The target is a bacterial four-helix bundle protein. The site of interest is a mostly helical surface, where the helix near the end of the chain lies beside two loops and their neighbouring helices.

Target sequence: MLNVECGMEKGSPEKYKDFVFDFEKLDVYQLALKFIHKLITLVKNLPTELRLSLGNNLVRAGMSIVNNIAEGSGKKSPKEKRRYYGTSLDSARECIPTITVVHGEGHITDEYRDELRGDCLEICNKMAKLIQSVEMTFNITH

The starting binder is an 84-residue miniprotein that cannot be placed on the target with confidence.

Starting sequence: SSDIDIDLSGLDPDEQVEKALKAIIKELLKLVKKGEAKSKKEIKKAFEDLVEEYFDALGVKESENEDFIAFVLDVAVQEFGPDN

Structure prediction before any mutation:
């Protein structure tokens, strides 16, 4: 309860310096964060025409991965958790066609394409395991 | 011999973890229904104890499945624990 007489107590940067939300502790969330940073860097280096089309779609899909992990983590309903985690998994898969086209246009190396595809695969596998855990617990209880 | 008799033959490590966790969740549910674990803290402790007991008895390793196991715990606490 805030003390109204001292005004509304506001969290300083130091107060929240080391705070971590529950979803931030998930390995897959940290992998997805590193992945979106790579995508943003890639998109910044695209020609303007490709950035406004392929780039925008790629960043949207990448952000969807992290946003849906965070949202699903906060849901109490197994059905809602599965929906958000499923959207996150689908969003990781959606990055693959665009990475493929960007590579085919000569904007990333074979090695970097393979790195990004590996990141996508790892995220997909971990998201599938998270979805499986929700389904397993739901099926046992119901 | 082990009191825990779960057949893991023919299963890869991930499938072994999944099968063991299914058995753990079923046992955890029994404890909750008997009133032997009521609070979220008690349910978490019971789950962790069951994981240790079952994985030791079955020779199952957590290693590559830490996220999965932690998530199963989180879901179980939400499903079996009190709403408050």
């Amino acid at each position: 309860m805030l003390n109204v007489e001292c005004g509304m107590e506001k969290g300083s940067p130091e107060k929240y310096k080391d705070f971590v939300f529950d979803f931030e502790k998930l390995d897959v969330y940290q992998l997805a964060l590193k992945f979106i940073h790579k995508l943003i860097t890639l998109v910044k280096n695209l020609p303007t025409e490709l950035r406004l089309s392929l780039g925008n779609n790629l960043v949207r899909a990448g952000m969807s991965i992290v946003n849906n992990i965070a949202e699903g983590s906060g849901k109490k309903s197994p059905k809602e958790k599965r929906r958000y985690y499923g959207t996150s998994l689908d969003s990781a898969r959606e990055c693959i066609p665009t990475i493929t086209v960007v590579h085919g246009e000569g904007h990333i190396t074979d090695e970097y394409r393979d790195e990004l595809r590996g990141d996508c695969l790892e995220i997909c596998n971990k998201m599938a395991k998270l979805i499986q855990s929700v389904e397993m617990t739901f099926n046992i209880t119901h | 011999s082990s009191d825990i008799d779960i057949d893991l033959s023919g299963l890869d490590p991930d499938e072994q973890v999944e099968k063991a966790l299914k058995a753990i969740i079923k046992e955890l549910l029994k404890l909750v229904k008997k009133g032997e674990a009521k609070s979220k803290k008690e349910i978490k402790k019971a789950f962790e104890d069951l994981v240790e007991e079952y994985f030791d008895a079955l020779g199952v390793k957590e290693s590559e499945n830490e996220d999965f196991i932690a998530f199963v715990l989180d879901v179980a606490v939400q499903e079996f624990g009190p709403d408050n």

Every structure and outcome here is a computed prediction, untested by experiment. Each mutant is built on the running best and compared with it, and replacements always refer to the binder.

## Mutant 1: Asp14→Val and Leu21→His

Introduced into the binder's first helix, Asp14→Val and Leu21→His lower the predicted affinity. One removes a charge and the other makes a hydrophobic position more polar, but with no reliable pose before or after, contacts cannot explain the loss.

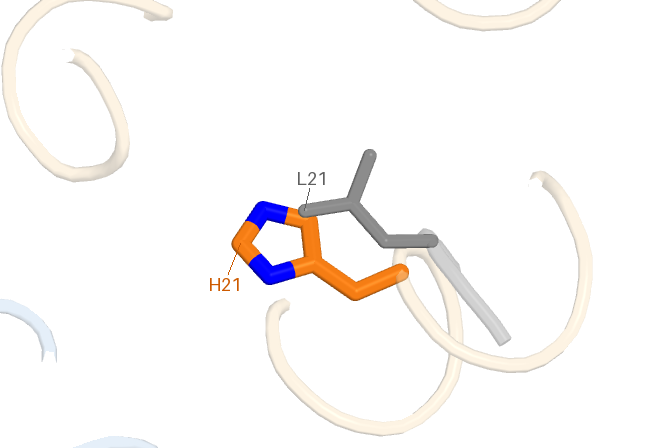
Leu21→His, with no target residue near enough to draw; close-ups show old side chains in gray, new ones in orange and target residues in blue. Dashes in these pictures mark polar contacts in a single prediction; the text goes by what most predictions agree on, which may be fewer bonds.

## Mutant 2: Phe71→Trp

The binder with Phe71→Trp is a weaker predicted hit than the running best. An already large ring on the third helix grows larger, and the binding mode remains uncertain.

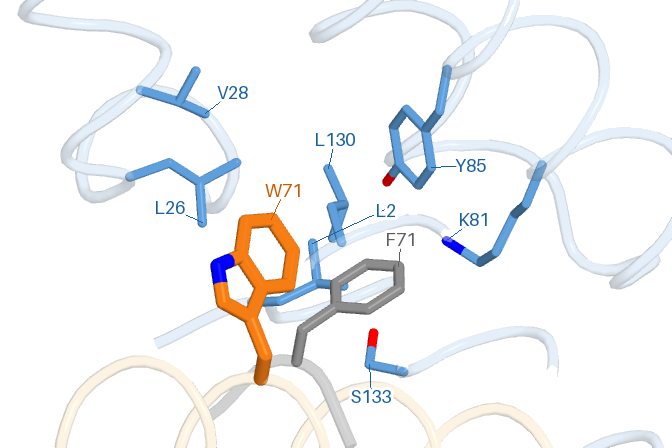
Phe71→Trp, with target residues including Tyr85, Leu130 and Ser133.

## Mutant 3: Glu18→Gln and Phe68→Ala

Against the target, the Glu18→Gln and Phe68→Ala variant is predicted to perform on par with the running best. A pose does emerge: Gln18 hydrogen-bonds to the target's Ser133 and the backbone of Lys129, while Ala68 rests against Lys129. These contacts bring no clear gain, and neither replacement is kept.

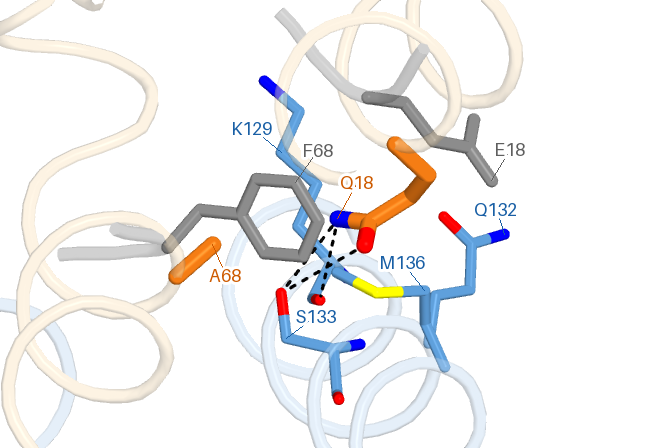
Glu18→Gln and Phe68→Ala, with the target's Lys129, Gln132, Ser133 and Met136.

## Mutant 4: Val72→Ile

Introducing Val72→Ile compromises the predicted affinity. It adds a carbon to a branched side chain on the third helix, and no dependable pose shows what that bulk meets.

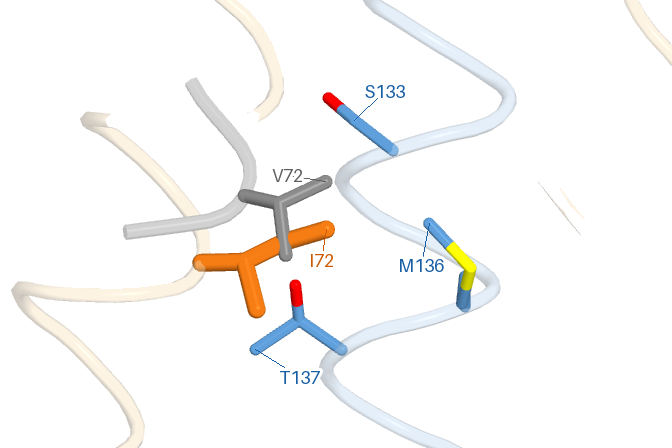
Val72→Ile, with the target's Ser133, Met136 and Thr137.

## Mutant 5: Asp67→Leu

With Asp67→Leu, the binder is a weaker predicted hit. Leucine gives up aspartate's charge and hydrogen bonding on the third helix, though the pose is too uncertain to tie the loss to either.

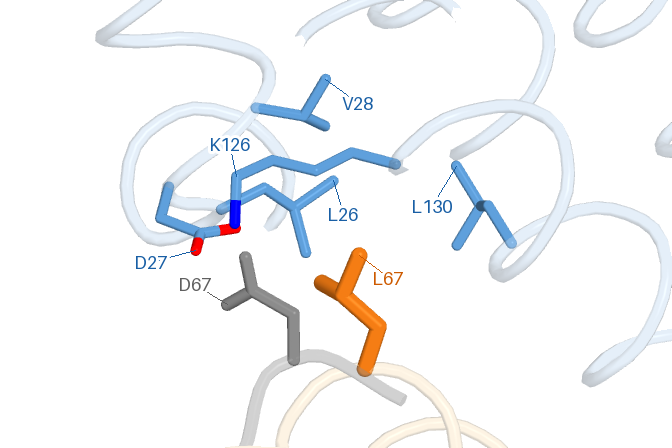
Asp67→Leu, with target residues including Leu26, Asp27 and Val28.

## Mutant 6: Glu18→Gln and Asp67→Asn

The Glu18→Gln and Asp67→Asn variant is predicted to perform worse than the running best. Both acids become neutral amides, and the pose that Gln18 had alongside Ala68 does not return.

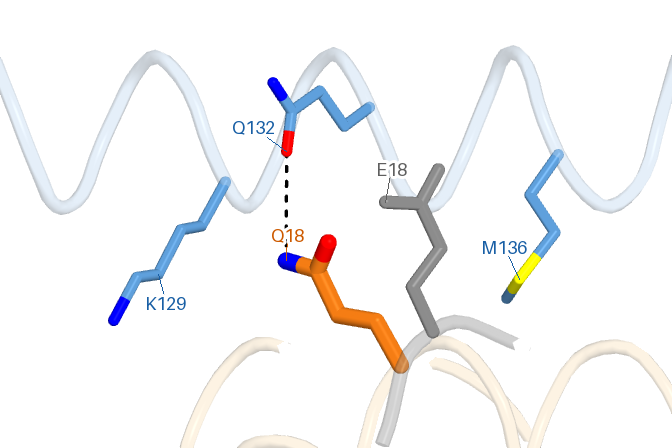
Glu18→Gln, with the target's Lys129, Gln132 and Met136.

## Mutant 7: Glu18→Ile and Ile25→Gln

Together, Glu18→Ile and Ile25→Gln reduce the computed affinity. A polar and a hydrophobic position on the first helix trade character, again without a trustworthy pose to interpret.

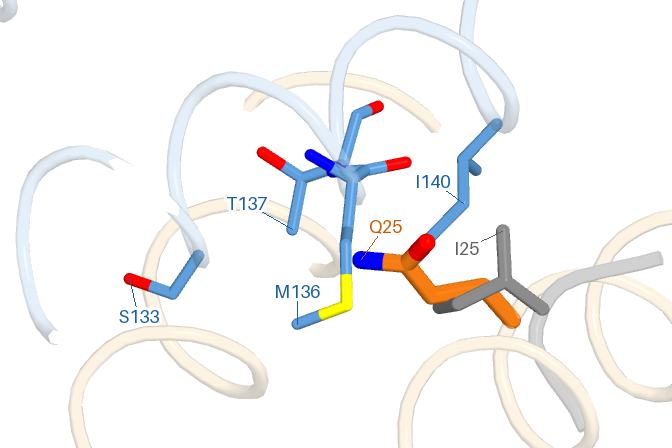
Ile25→Gln, with the target's Ser133, Met136, Thr137 and Ile140.

## Mutant 8: Lys22→Val

The binder with Lys22→Val is a weaker predicted hit. Valine is shorter than lysine, uncharged and less suited to a helix, but no settled contacts say which matters. The starting design remains the running best.

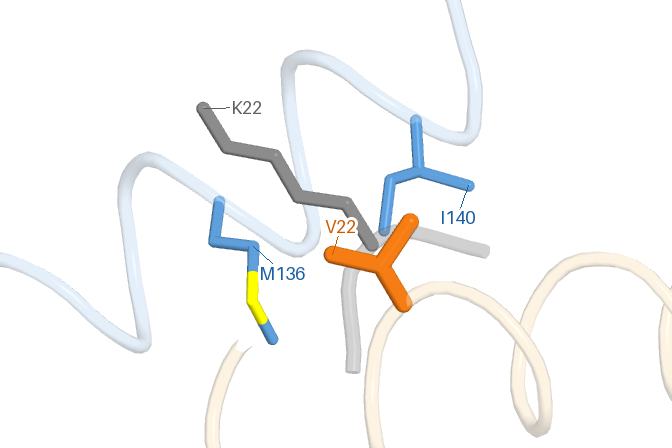
Lys22→Val, with the target's Met136 and Ile140.

## Mutant 9: Phe71→Val

The Phe71→Val variant is predicted to perform better than the running best. The binder now takes a defined pose, with Val71 against the target's Leu130. Since tryptophan did worse here, a likely reading is that this spot suits a compact hydrophobic group and lacks room for a ring. Val71 is carried forward.

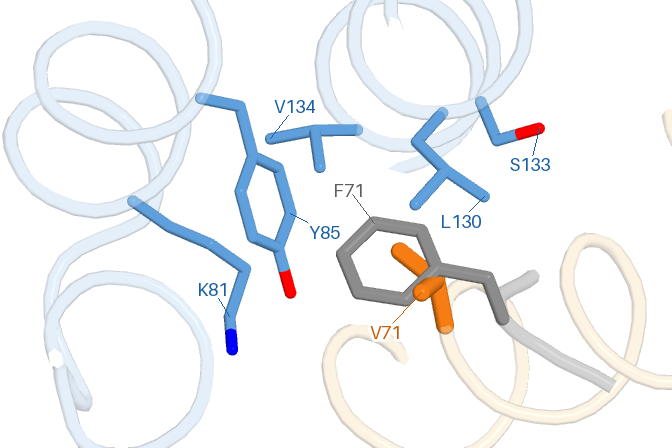
Phe71→Val, with target residues including Tyr85, Leu130 and Val134.

## Mutant 10: Glu18→Lys and Leu21→Asp

Introducing Glu18→Lys and Leu21→Asp sharply lowers the predicted affinity, and the pose becomes unreliable. Glu18 had only grazed the target's Gln132 and Met136, and Leu21 just Met136. Such light contacts hardly explain so large a drop; the new charges may disturb the binder's own first helix.

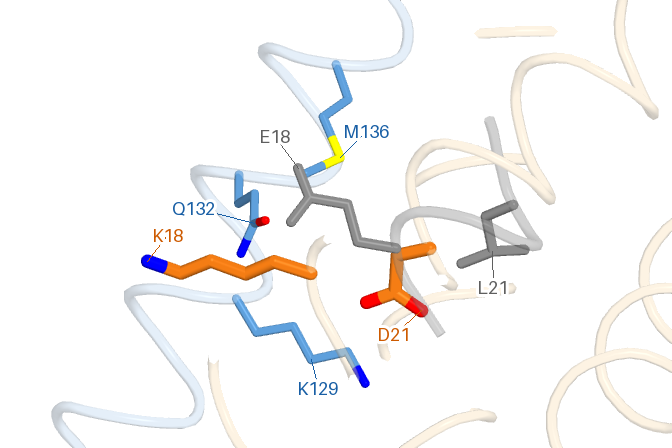
Glu18→Lys and Leu21→Asp, with the target's Lys129, Gln132 and Met136.

## Mutant 11: Asn65→Asp and Gln78→Glu

The binder with Asn65→Asp and Gln78→Glu is a stronger predicted hit. Loop residue 65, previously without a steady partner, forms a salt bridge with the target's Lys129, while Glu78 lies against the target's Lys76 as glutamine did. The binder's Phe68 also gains contact with Gln132 and Met136. Acids plausibly suit these lysine neighbours, although neither replacement can be credited alone. Both are kept.

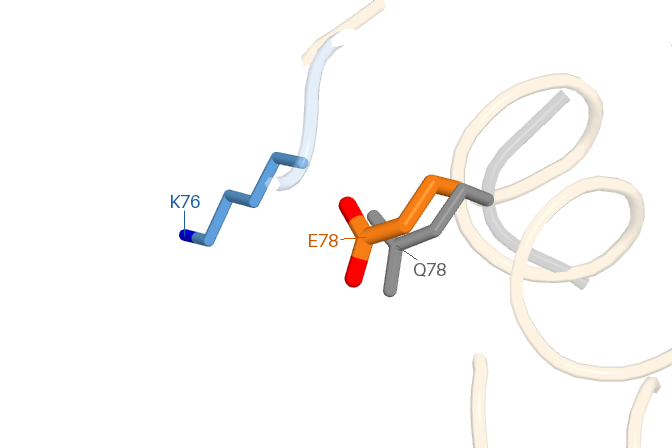
Gln78→Glu, with the target's Lys76.

## Mutant 12: Val72→Ala

The Val72→Ala variant is predicted to outperform the running best. Valine pressed against the target's Ser133, whereas alanine makes a backbone hydrogen bond to it, as the binder's Phe68 now does too. The binder's Glu79 reaches Phe138, and the salt bridge from Asp65 is lost. With isoleucine having done worse in the starting design, the inference is that a small side chain lets the helices sit closer. Ala72 stays.

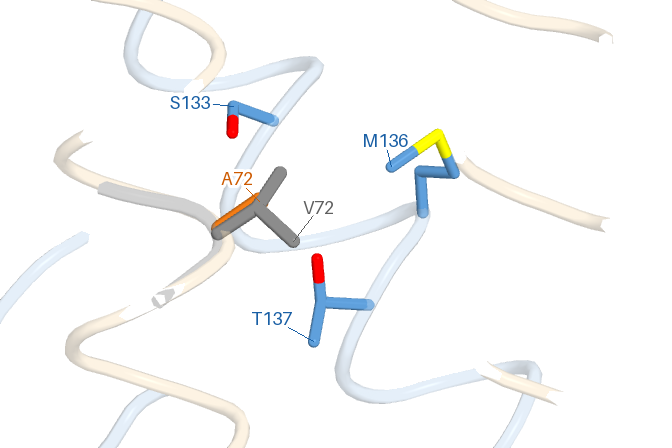
Val72→Ala, with the target's Ser133, Met136 and Thr137.

## Mutant 13: Val75→His and Glu79→Trp

Introduced into the third helix, Val75→His and Glu79→Trp severely compromise the predicted affinity. Val75 had nestled among the target's Lys81, Val134 and Thr137, and Glu79 lay along Pro78, Phe138 and Thr141. No convincing pose survives, perhaps because one or both rings crowd a closely fitting surface.

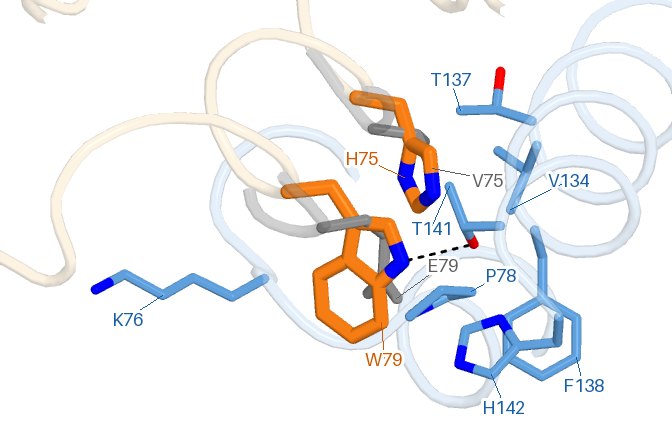
Val75→His and Glu79→Trp, with target residues including Pro78, Val134, Thr137 and Phe138.

## Mutant 14: Lys26→Ala and Phe68→Leu

With Lys26→Ala and Phe68→Leu, the binder is a much weaker predicted hit. Position 26 only brushes the target's Ile140 either way. Phe68, however, spanned the target's Lys129, Gln132, Ser133 and Met136, and leucine retains only Ser133. Losing the broad ring is the likelier cause, though it is not isolated here, and alanine at 68 was tolerated alongside Gln18 in the starting design.

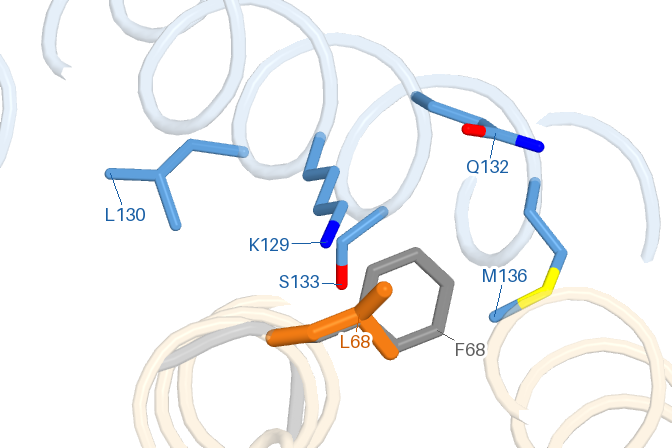
Phe68→Leu, with target residues including Lys129, Gln132, Ser133 and Met136.

## Mutant 15: Glu18→Leu and Lys22→Gly

The Glu18→Leu and Lys22→Gly variant is predicted to perform far worse. In the running best, Glu18 hydrogen-bonds to the target's Gln132 and touches Met136, while Lys22 lies across Met136 and Ile140. Both new residues make only glancing contact. Leucine cannot supply that hydrogen bond, and glycine has no side chain and tends to loosen helices, so either could contribute.

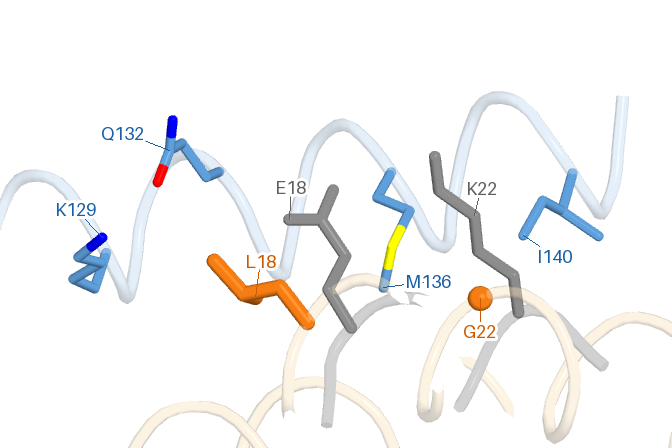
Glu18→Leu and Lys22→Gly, with the target's Lys129, Gln132, Met136 and Ile140.

## Mutant 16: Asp67→Val

Introducing Asp67→Val causes a large fall in predicted affinity. Aspartate hydrogen-bonded to the backbone of the target's Asp27 and Val28, despite the like charge on Asp27. Valine still touches the target's Leu26 and Leu130 but loses those bonds, which evidently outweigh any repulsion. Leucine also did worse here, as did asparagine when paired with Gln18, suggesting that the carboxylate suits this stretch of backbone.

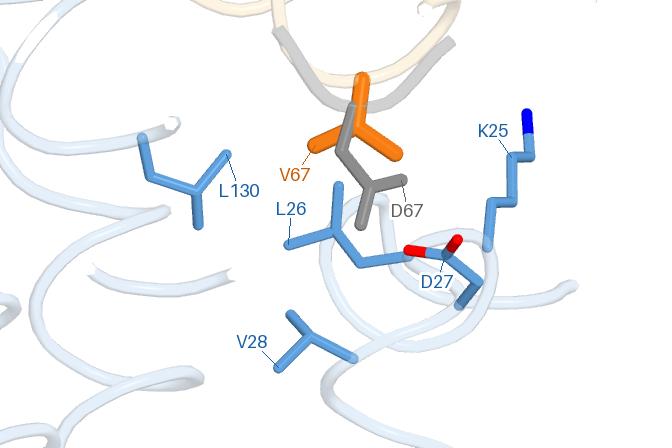
Asp67→Val, with target residues including Leu26, Asp27 and Val28.

## Mutant 17: Glu66→Lys and Phe80→Leu

The binder with Glu66→Lys and Phe80→Leu is a stronger predicted hit than the running best. Glu66 sat close to the like-charged Asp27 of the target; lysine forms a salt bridge with it and hydrogen-bonds to the backbone of Lys25. Leu80 meets the target's Thr141 as phenylalanine did. The charge reversal is the more obvious explanation, but it is not tested alone. Both replacements are kept.

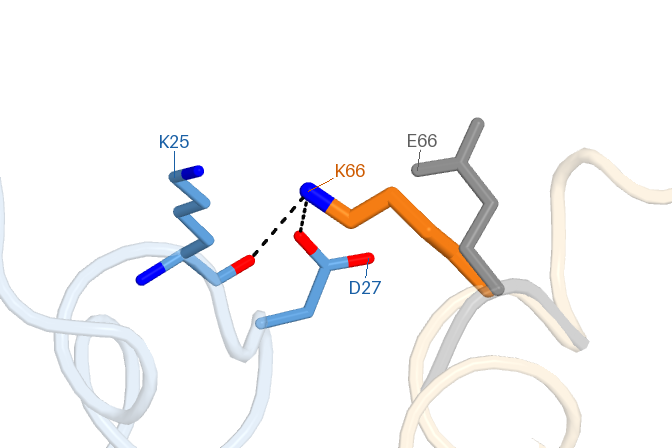
Glu66→Lys, with the target's Lys25 and Asp27.

## The final design

This last mutant is the best overall, carrying Asn65→Asp, Glu66→Lys, Phe71→Val, Val72→Ala, Gln78→Glu and Phe80→Leu. It is predicted to bind far better than the starting design, with a confidently modelled interface.

Final sequence: SSDIDIDLSGLDPDEQVEKALKAIIKELLKLVKKGEAKSKKEIKKAFEDLVEEYFDALGVKESEDKDFIAVALDVAVEELGPDN

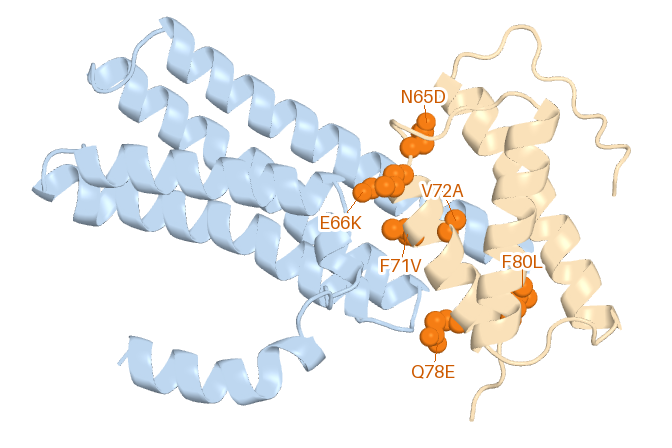
The final complex, with the target in pale blue, the binder in pale orange and side chains that differ from the start as orange spheres.

## What this target wants

The predictions favor a binder whose third helix fits closely against the target, with compact side chains in the middle. Val71 sits among the target's Tyr85, Leu130, Ser133 and Val134, Ala72 allows a close approach to Ser133, and Val75 meets Val134 and Thr137. Beside them, the broad ring of Phe68 appears useful for covering the target from Lys129 to Met136.

Around that core, they favor well-placed polar groups: the binder's Asp67 for the backbone of Asp27 and Val28, Lys66 for the charge of Asp27, and acids at 14, 74 and 78 near the target's Lys129, Lys81 and Lys76. On the binder's first helix, Glu18 bonds to Gln132, while Lys22 and Ile25 cover the patch around Met136 and Ile140.

The predictions argue against extra bulk at binder positions 71 and 72, and against a hydrophobic residue at 67. On the less direct evidence of paired replacements, they also disfavor rings at 75 and 79, an acid at 66, and stripping the first helix of its contacts at 18 and 22.